The surface this antibody Fv covers is built around one helix, charged at several points and offering an exposed methionine, together with the loop that follows it and a few residues from neighbouring segments. It belongs to a DUF4911 domain-containing protein from Planctomycetota. All structures here are computed, and every verdict on binding comes from a prediction, not a measurement.

Target sequence: MEFQTVGQEKDRFYSRLSMIPGIRPMPSVGDWILLQVARPAEVARRVARKFDATIISVPRHVDGAVRVTVRDPKTNERLLRTLREAVA

Starting design: VH: QVQLQQSGGGSVKPGGSLKLSCSASGFTITDYLMSWVRQTPEKRLEWVASMTPEGTTHYPDTVKGRFTISRDTVKNIVYLQMSSLRSEDTAMYYCVRLNWRSSYWGQGTTVTVSS VL: DVLLTQTPLSLPVSLGEQASISCRSSQSLVDKFDNNFFEWYLQKPGQSPKLLIYKISDRASGVPDRFSGSGSGTDFTLKISRVEAEDLGIYYCFQWQYGRATFGGGTKLEIK

Folding the sequences together gives this model.
Amino acid sequence: MEFQTVGQEKDRFYSRLSMIPGIRPMPSVGDWILLQVARPAEVARRVARKFDATIISVPRHVDGAVRVTVRDPKTNERLLRTLREAVA
Amino acid sequence: QVQLQQSGGGSVKPGGSLKLSCSASGFTITDYLMSWVRQTPEKRLEWVASMTPEGTTHYPDTVKGRFTISRDTVKNIVYLQMSSLRSEDTAMYYCVRLNWRSSYWGQGTTVTVSS
Amino acid sequence: DVLLTQTPLSLPVSLGEQASISCRSSQSLVDKFDNNFFEWYLQKPGQSPKLLIYKISDRASGVPDRFSGSGSGTDFTLKISRVEAEDLGIYYCFQWQYGRATFGGGTKLEIK
Repeated sequence: MEFQTVGQEKDRFYSRLSMIPGIRPMPSVGDWILLQVARPAEVARRVARKFDATIISVPRHVDGAVRVTVRDPKTNERLLRTLREAVA
Repeated sequence: QVQLQQSGGGSVKPGGSLKLSCSASGFTITDYLMSWVRQTPEKRLEWVASMTPEGTTHYPDTVKGRFTISRDTVKNIVYLQMSSLRSEDTAMYYCVRLNWRSSYWGQGTTVTVSS
Repeated sequence: DVLLTQTPLSLPVSLGEQASISCRSSQSLVDKFDNNFFEWYLQKPGQSPKLLIYKISDRASGVPDRFSGSGSGTDFTLKISRVEAEDLGIYYCFQWQYGRATFGGGTKLEIK
């Protein structure tokens, strides 16, 4: 059995997301995280205005969620601040 | 490798003060919820302080106003300043890093408050 | 703050028996958009508490599958399908949310 590492940055980012009221991150495999939020289309629009279009999307077949891409630590810190504002 | 190394315990009289230290290695303390938990002689566990990544602090009513959590982000150290100590504050004090799927505990530091 | 009430306070068992420990919270821990973390810890004699179960039912690394957690809302249960000597100690339920936390009172698992 091979040990799978989620990556230190993804674990850090997930932990930080779980501290934002109004966001419930879901465990995932890959360089993205699903976030349960009340108004996914609105949250995605607010975030996308401040980043490129690949940072966040509304998945077709998952109700009440946005999908965010895990990037470098600097970008993720900006994303944490932006998400906090977007769900407020 | 995550490690939490504690120091600063001891014995004091009621009304006294102590400052506990928790030196963290293997991670940056501003990325996680850092907490202090104590275990009384009766083996009850009690959360007594925490600090969020953003620096927001939280305390239960039993210690609010008497205990202060702080940190040195350059040295990667978390502190617990305890003042106006009472006999019921006698306990083993643990520094704890909380995470959604793991927790890391320091080795514990004994604080004894007695006349 | 959330109050956690554990029962029983002491649980004598024979090796090989099933053990069951209950934890009840004073308010619901299920919130769709807010993260409340519910956990079980085991403290063996002479050791610090160690994480056993996180997110109600997920076993921490190295925890045998004879341990299982379940529950929702206000009622949570830890089960040990076949108690072994290494399982003896004090079990605590624990919840935390946004920097605040509460422990249950503990359940001492001991041999009859």

Numbering runs sequentially along each chain. Binder residues are marked VH or VL, and unmarked residues are the target's. At the start, VH meets the helix from Asp11 to Met19, while VL covers Ser18 to Arg24 and reaches Gln36 to Ala38. Each round modifies the baseline, the best design so far.

## Round 1: VH 54, VL 30 and 33

What do VH Glu54Asp, VL Val30Asp and VL Phe33Tyr do together? Predicted affinity is higher, and all three enter the baseline. The shorter VH Asp54 gives up salt bridges to Arg16 and Arg84, and VL 30 has no steady contact either way. VL Tyr33 still lies against Gln36, Val37 and Ala38 but loses backbone hydrogen bonds to Gly22 and Ile23. New hydrogen bonds elsewhere, from VH Tyr32 to Asp11 and the VH Asp31 backbone to Ser15, may compensate.

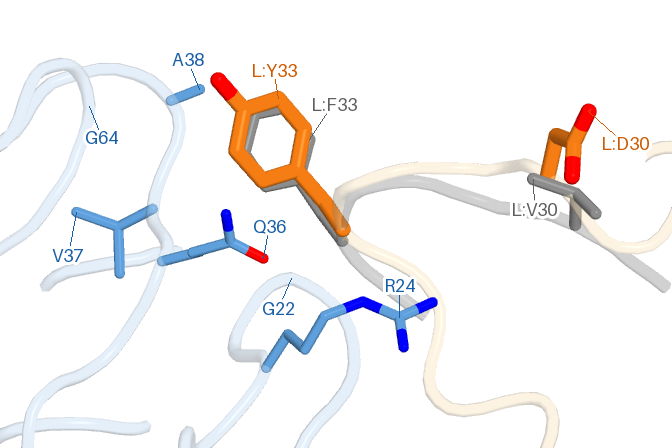
VL Phe33Tyr and Val30Asp near Gly22, Arg24 and Gln36 to Ala38, with old side chains gray, new ones orange and target residues blue. The close-ups each come from a single predicted structure, whose polar contacts are dashed; some don't hold up in repeat predictions, and the text doesn't count them.

## Round 2: VH 32 and 52, VL 96

How do VH Tyr32Asp, VH Thr52Ser and VL Trp96Arg fare? They are predicted to impair binding severely. The variant cannot be placed reliably, so its contacts are unknown. In the baseline, VH Thr52 rests on Met19, VL Trp96 has no steady contact, and VH Tyr32 bonds to Asp11 and leans on Ser15. Putting a carboxylate beside Asp11 is one plausible problem.

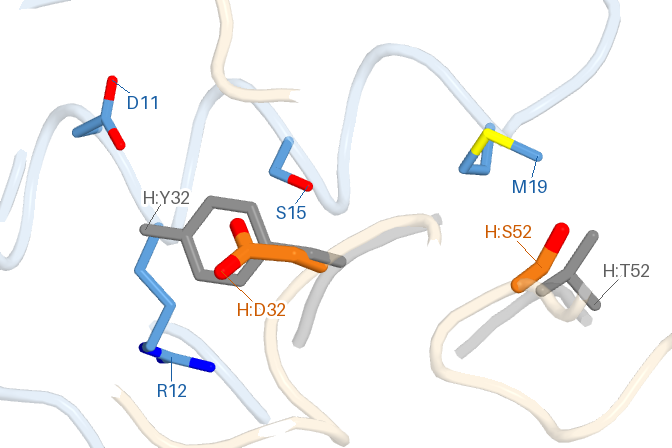
VH Tyr32Asp and Thr52Ser laid onto the baseline pose, near Asp11, Arg12, Ser15 and Met19.

## Round 3: VH 53

What about VH Pro53Phe alone? The modelled interface deteriorates sharply. Phenylalanine touches Arg16 and Met19 just as proline does, but VH Asp31 loses its bonds to Ser15 and Arg16, while the third VH loop gains others. The larger ring, or the loss of proline's backbone constraint, may disturb the fit.

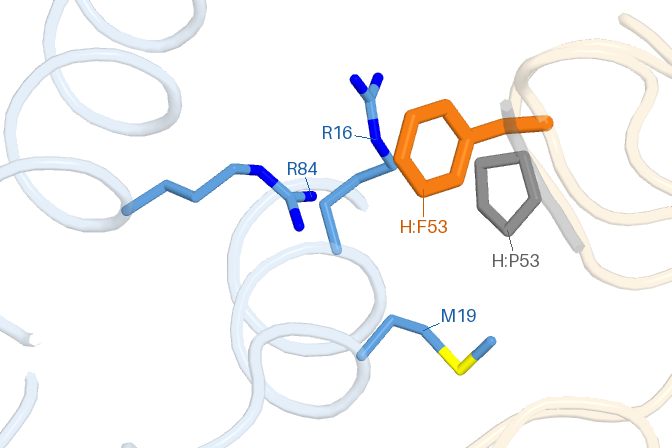
VH Pro53Phe beside Arg16, Met19 and Arg84.

## Round 4: VH 26, VL 34 and 36

What comes of VH Gly26Ala, VL Asp34Ala and VL Asn36Phe? Predicted affinity is lower. VH 26 stays off the target and VL 36 only grazes Arg24 in either form. VL 34 loses a backbone hydrogen bond to Arg24, and VL Asn35 stops packing against it, suggesting a looser hold on this arginine.

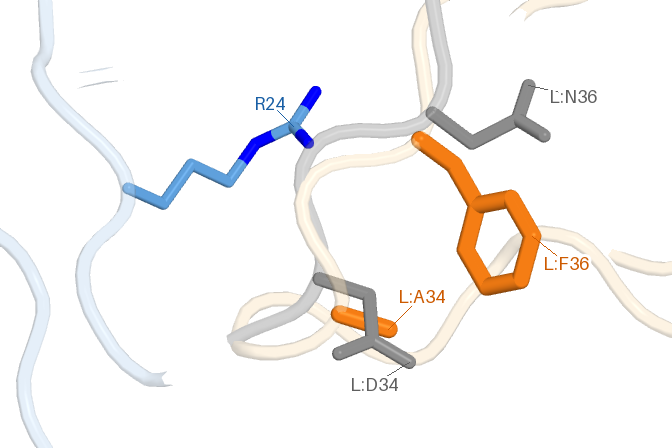
VL Asp34Ala and Asn36Phe beside Arg24.

## Round 5: VH 32 and 33, VL 98

Do VH Tyr32Phe, VH Leu33Gly and VL Tyr98Ser help or hurt? They are expected to hurt badly. VH Phe32 lacks the hydroxyl that bonds to Asp11, VH Gly33 loses a light touch on Met19, and VL Ser98 no longer covers Met19 and Pro21. The binder also shifts, and the blame cannot be assigned to one mutation.

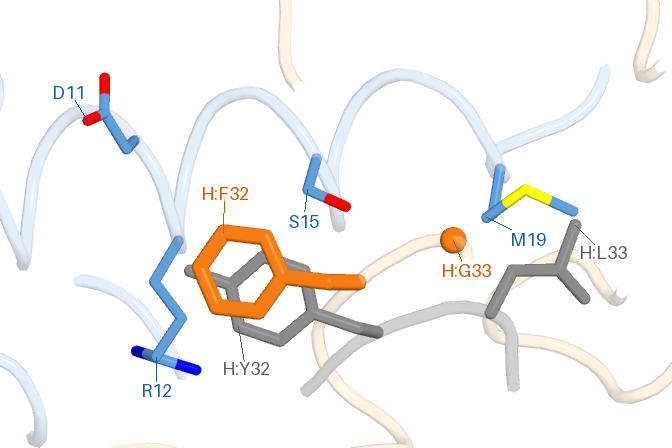
VH Tyr32Phe and Leu33Gly near Asp11, Arg12, Ser15 and Met19.

## Round 6: VH 53

How does VH Pro53Val compare with the baseline? Its predicted affinity is much lower. Valine keeps the contacts with Arg16 and Met19, and the loss of VH Asn99 packing against Ser15 hardly explains the drop. With both a small and a large hydrophobic replacement faring poorly, proline probably matters for the loop shape it imposes.

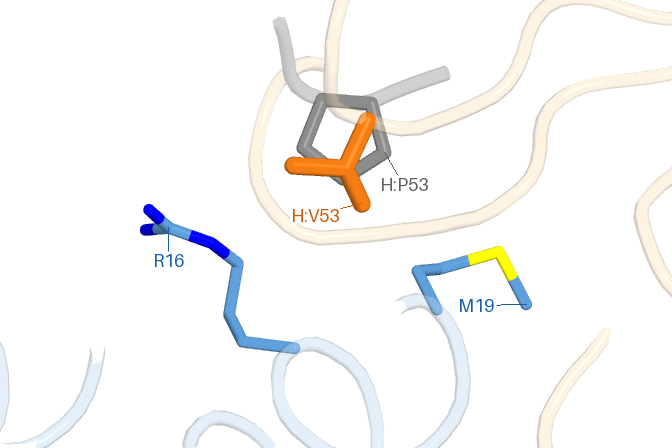
VH Pro53Val beside Arg16 and Met19.

## Round 7: VH 52, VL 31 and 35

What happens with VH Thr52Leu, VL Asp31Ser and VL Asn35Ala? The modelled interface improves, and this becomes the baseline. VH Leu52 offers Met19 a more hydrophobic partner than threonine, and VH Leu33 now packs there too, which may account for the gain. VL Ser31 keeps the backbone bond to Arg24. VL Ala35 still touches Ser18 but gives up hydrogen bonds to the Ser18 and Ile23 backbones, while VL Tyr33 and Asp34 pick up bonds to the backbone of Ile23 and Gly22, respectively.

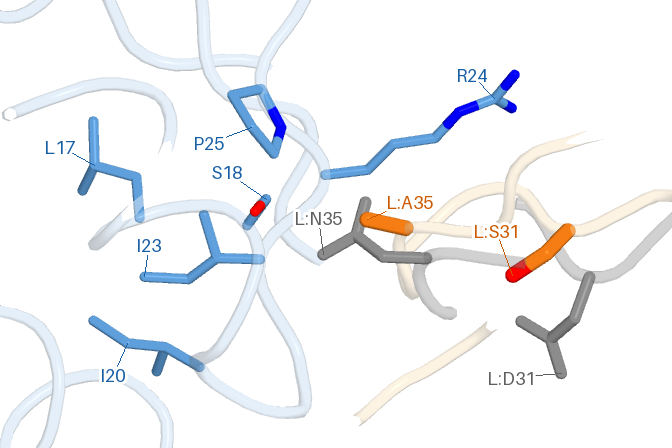
VL Asn35Ala and Asp31Ser near Ser18, Ile23 and Arg24.

## Round 8: VH 28

Does VH Thr28Ser make a difference? It is predicted to improve binding and joins the baseline. Neither residue makes a steady contact with the target, so the contacts do not explain the gain.

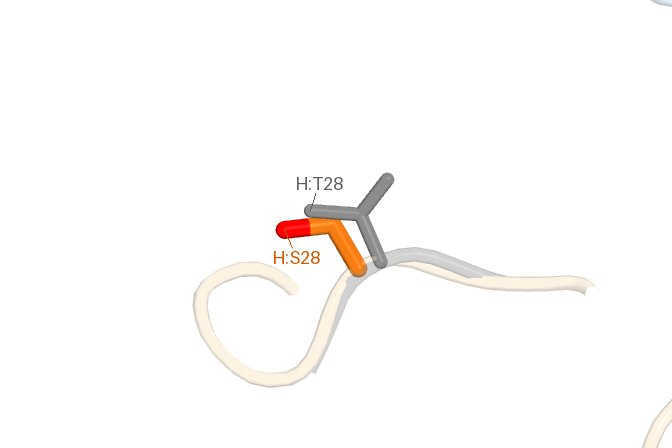
VH Thr28Ser, with no target residue close enough to draw.

## Round 9: VH 32 and 53, VL 35

What follows from VH Tyr32Asp, VH Pro53Val and VL Ala35Asn? The set is predicted to be highly damaging. No trustworthy pose emerges. The mutations replace the tyrosine bonded to Asp11, the proline against Arg16 and Met19, and the alanine against Ser18, and the valine was already costly alone.

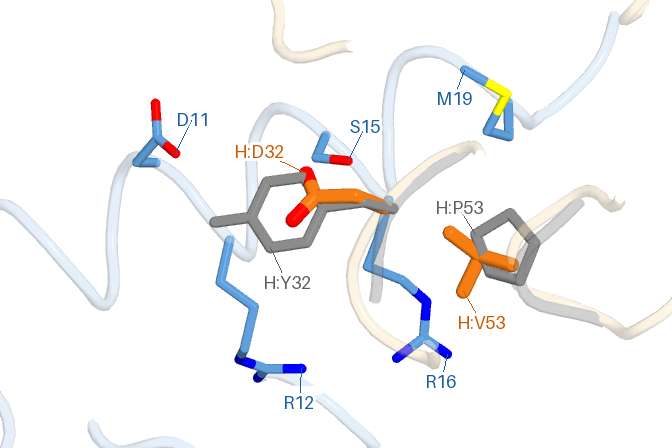
VH Pro53Val and Tyr32Asp laid onto the baseline pose, near Asp11, Ser15, Arg16 and Met19.

## Round 10: VH 54

How does the interface take VH Asp54Phe? Predicted affinity falls steeply. The ring packs against Arg84, which aspartate only brushes, but the binder moves, breaking the VH Tyr32 bond to Asp11 and the VH Leu52 contact with Met19. A contact at the rim seems to come at the centre's expense.

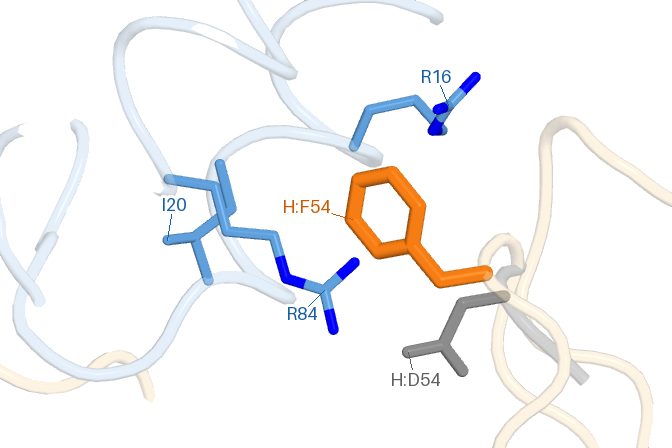
VH Asp54Phe near Arg16, Ile20 and Arg84.

## Round 11: VH 30, VL 33 and 35

Where do VH Thr30Asp, VL Tyr33His and VL Ala35Pro lead? The modelled interface deteriorates greatly. VH 30 loses a faint contact with Arg16. VL His33 adds hydrogen bonds to the target backbone but leaves Gln36, and VL Pro35 touches Arg24 instead of Ser18. Proline may strain this loop, though the contacts give no clear cause.

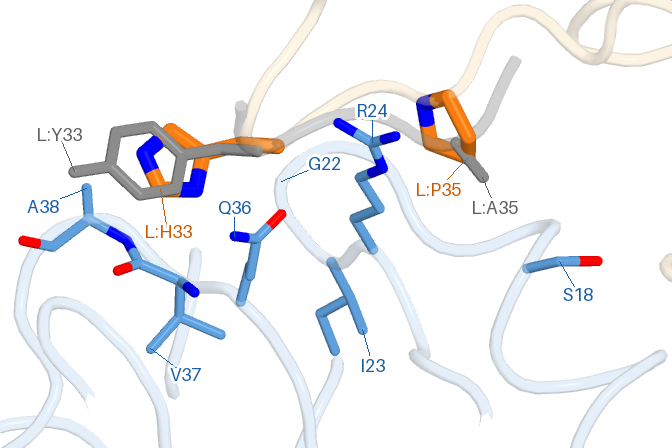
VL Tyr33His and Ala35Pro near Ser18, Gly22 to Arg24 and Gln36 to Ala38.

## Round 12: VH 52, VL 34 and 35

What is the effect of VH Leu52Glu, VL Asp34Ser and VL Ala35Asn? They are expected to hurt considerably. VL Asn35 recovers its original bonds, but VL Ser34 loses the one to Gly22. Both VH 52 and VL Trp96 lose contact with Met19, consistent with a charged side chain being ill-suited to that hydrophobic cluster.

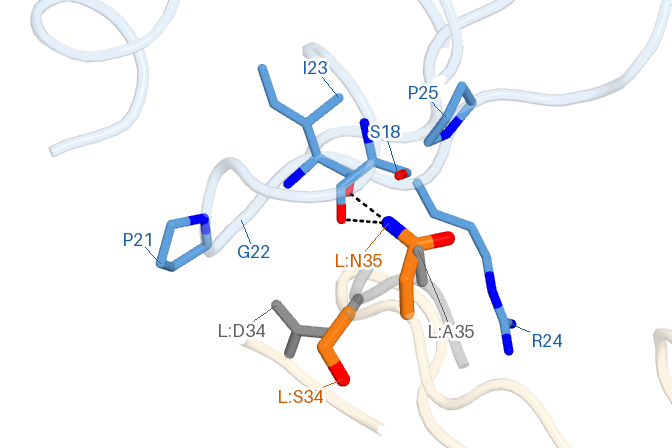
VL Ala35Asn and Asp34Ser near Ser18 and Pro21 to Pro25.

## Round 13: VL 31 to 33

What if three neighbours change, as VL Ser31Asn, Lys32Ile and Tyr33Phe? Predicted affinity is far lower. Each position loses a polar link: VL 31 its backbone bond to Arg24, VL 32 its salt bridge to Asp63, and VL 33 its backbone bond to Ile23. The ring still lies on Gln36 to Ala38, which is apparently not enough.

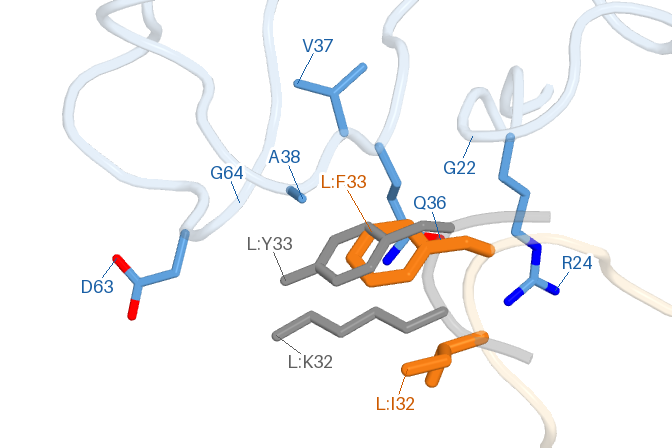
VL Tyr33Phe and Lys32Ile near Arg24, Gln36 to Ala38 and Asp63.

## Round 14: VH 53, VL 32 and 98

How do VH Pro53Asn, VL Lys32Leu and VL Tyr98Phe perform? They are predicted to impair binding greatly. VH Asn53 retains proline's contacts, but the Asp63 salt bridge goes and the binder shifts. VL Tyr98 covers Met19 to Pro21 and bonds to the Ile20 backbone, whereas phenylalanine merely skims Ser18, so the hydroxyl may anchor the ring.

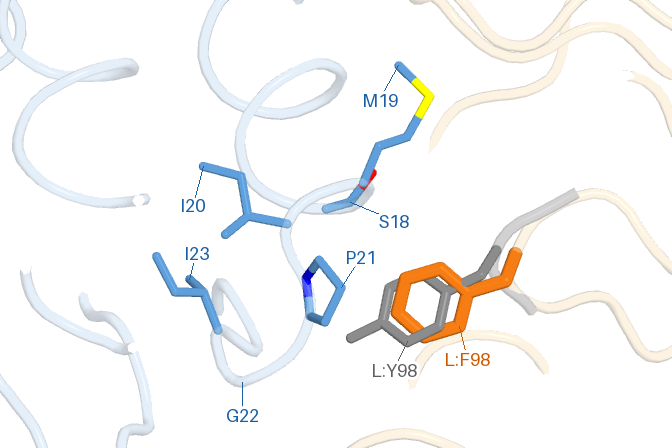
VL Tyr98Phe beside Ser18 to Ile23.

## Round 15: VH 32, VL 37 and 98

What do VH Tyr32Trp, VL Phe37Trp and VL Tyr98Trp bring? Much lower predicted affinity. The complex cannot be modelled with confidence. The original rings sit against Ser15, Ser18 and Met19 to Pro21, respectively, and there may be no room for three larger ones.

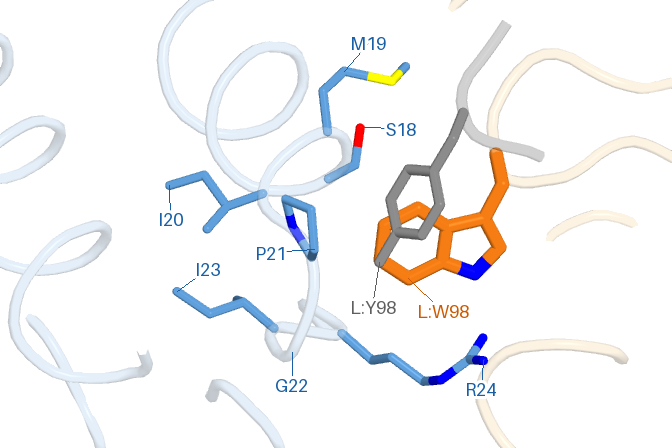
VL Tyr98Trp beside Ser18 to Arg24.

## Round 16: VH 30 and 100, VL 35

And VH Thr30Ser, VH Trp100Leu and VL Ala35Ser? The combination is predicted to be very damaging. VH Ser30 no longer brushes Arg16. VH Leu100 keeps Tyr14 and Pro27 and adds Pro25 and Met26, and VL Ser35 adds a bond to the Ile23 backbone. However, VH Tyr32 and Asn99 both lose their hydrogen bonds to Asp11, and VL Trp96 leaves Met19, losses that may outweigh the additions.

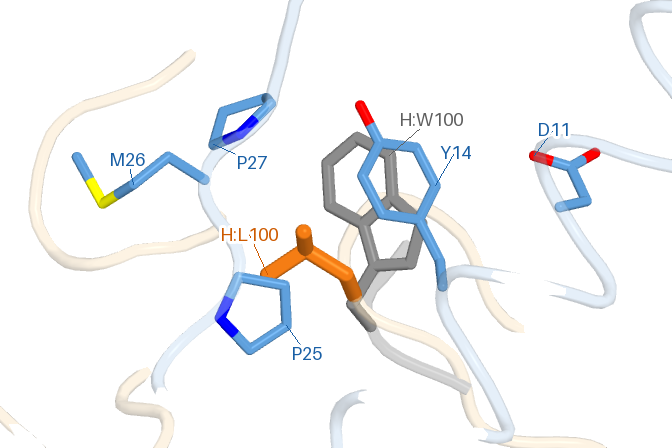
VH Trp100Leu near Asp11, Tyr14 and Pro25 to Pro27.

## Round 17: VH 54, VL 31 and 33

What results from VH Asp54Ala, VL Ser31Asp and VL Tyr33Ser? Binding is predicted to be strongly impaired. There is no dependable pose to inspect. VH Asp54 has only a marginal contact with Arg84, and VL Asp31 bonded to Arg24 in earlier baselines, so suspicion falls on removing the ring that covers Gln36 to Ala38.

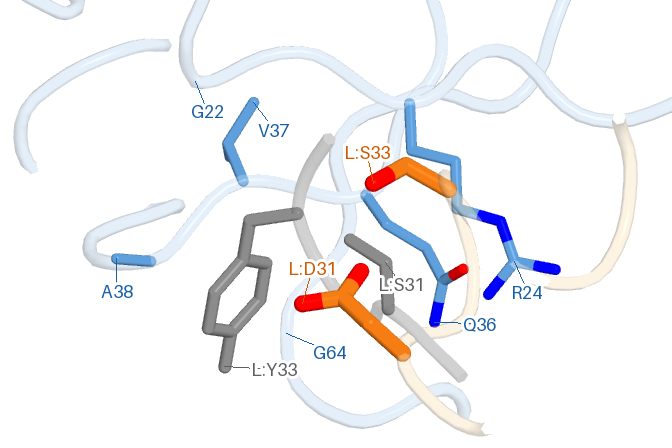
VL Tyr33Ser and Ser31Asp laid onto the baseline pose, near Gly22, Arg24 and Gln36 to Ala38.

## The best design and what the target wants

The round 8 design is the best overall, with far higher predicted affinity than the start and a confidently modelled interface. It carries VH Thr28Ser, Thr52Leu and Glu54Asp, plus VL Val30Asp, Asp31Ser, Phe33Tyr and Asn35Ala.

Final design: VH: QVQLQQSGGGSVKPGGSLKLSCSASGFSITDYLMSWVRQTPEKRLEWVASMLPDGTTHYPDTVKGRFTISRDTVKNIVYLQMSSLRSEDTAMYYCVRLNWRSSYWGQGTTVTVSS VL: DVLLTQTPLSLPVSLGEQASISCRSSQSLDSKYDANFFEWYLQKPGQSPKLLIYKISDRASGVPDRFSGSGSGTDFTLKISRVEAEDLGIYYCFQWQYGRATFGGGTKLEIK

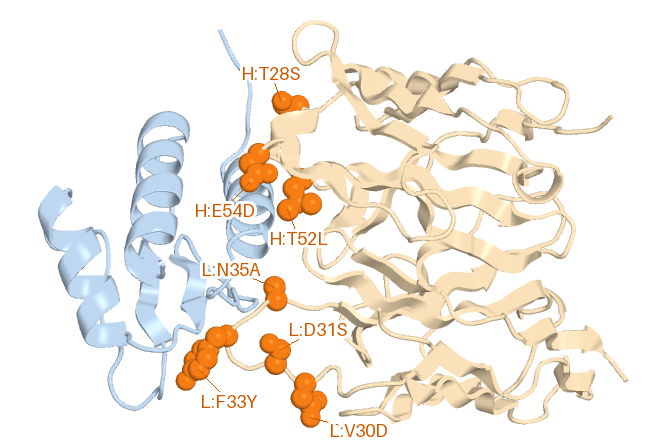
The final complex, with the target pale blue, the binder pale orange and side chains that differ from the start as orange spheres.

The predictions favor a hydrophobic enclosure for Met19, made of VH Leu33, Leu52 and Pro53 with VL Trp96 and Tyr98, the last also bonding to the Ile20 backbone. Along the helix they favor hydrogen-bond donors for Asp11 (VH Tyr32 and Asn99), an acid for Arg12 and Arg16 (VH Asp31), and a broad ring against Tyr14 and Pro27 (VH Trp100). On the VL side, the preferred design has an aromatic at 33 over Gln36 to Ala38, Lys32 paired with Asp63, Ala35 and Phe37 against Ser18, and hydrogen bonds along Gly22 to Arg24.

The clearest things to avoid, each tested alone, are phenylalanine or valine in place of VH Pro53 and a bulky ring at VH 54. Grouped mutations argue more tentatively against acids at VH 32 or 52, and against enlarging or removing the interface aromatics. In these models, extra contacts seldom pay when the hold on Asp11 or Met19 is lost.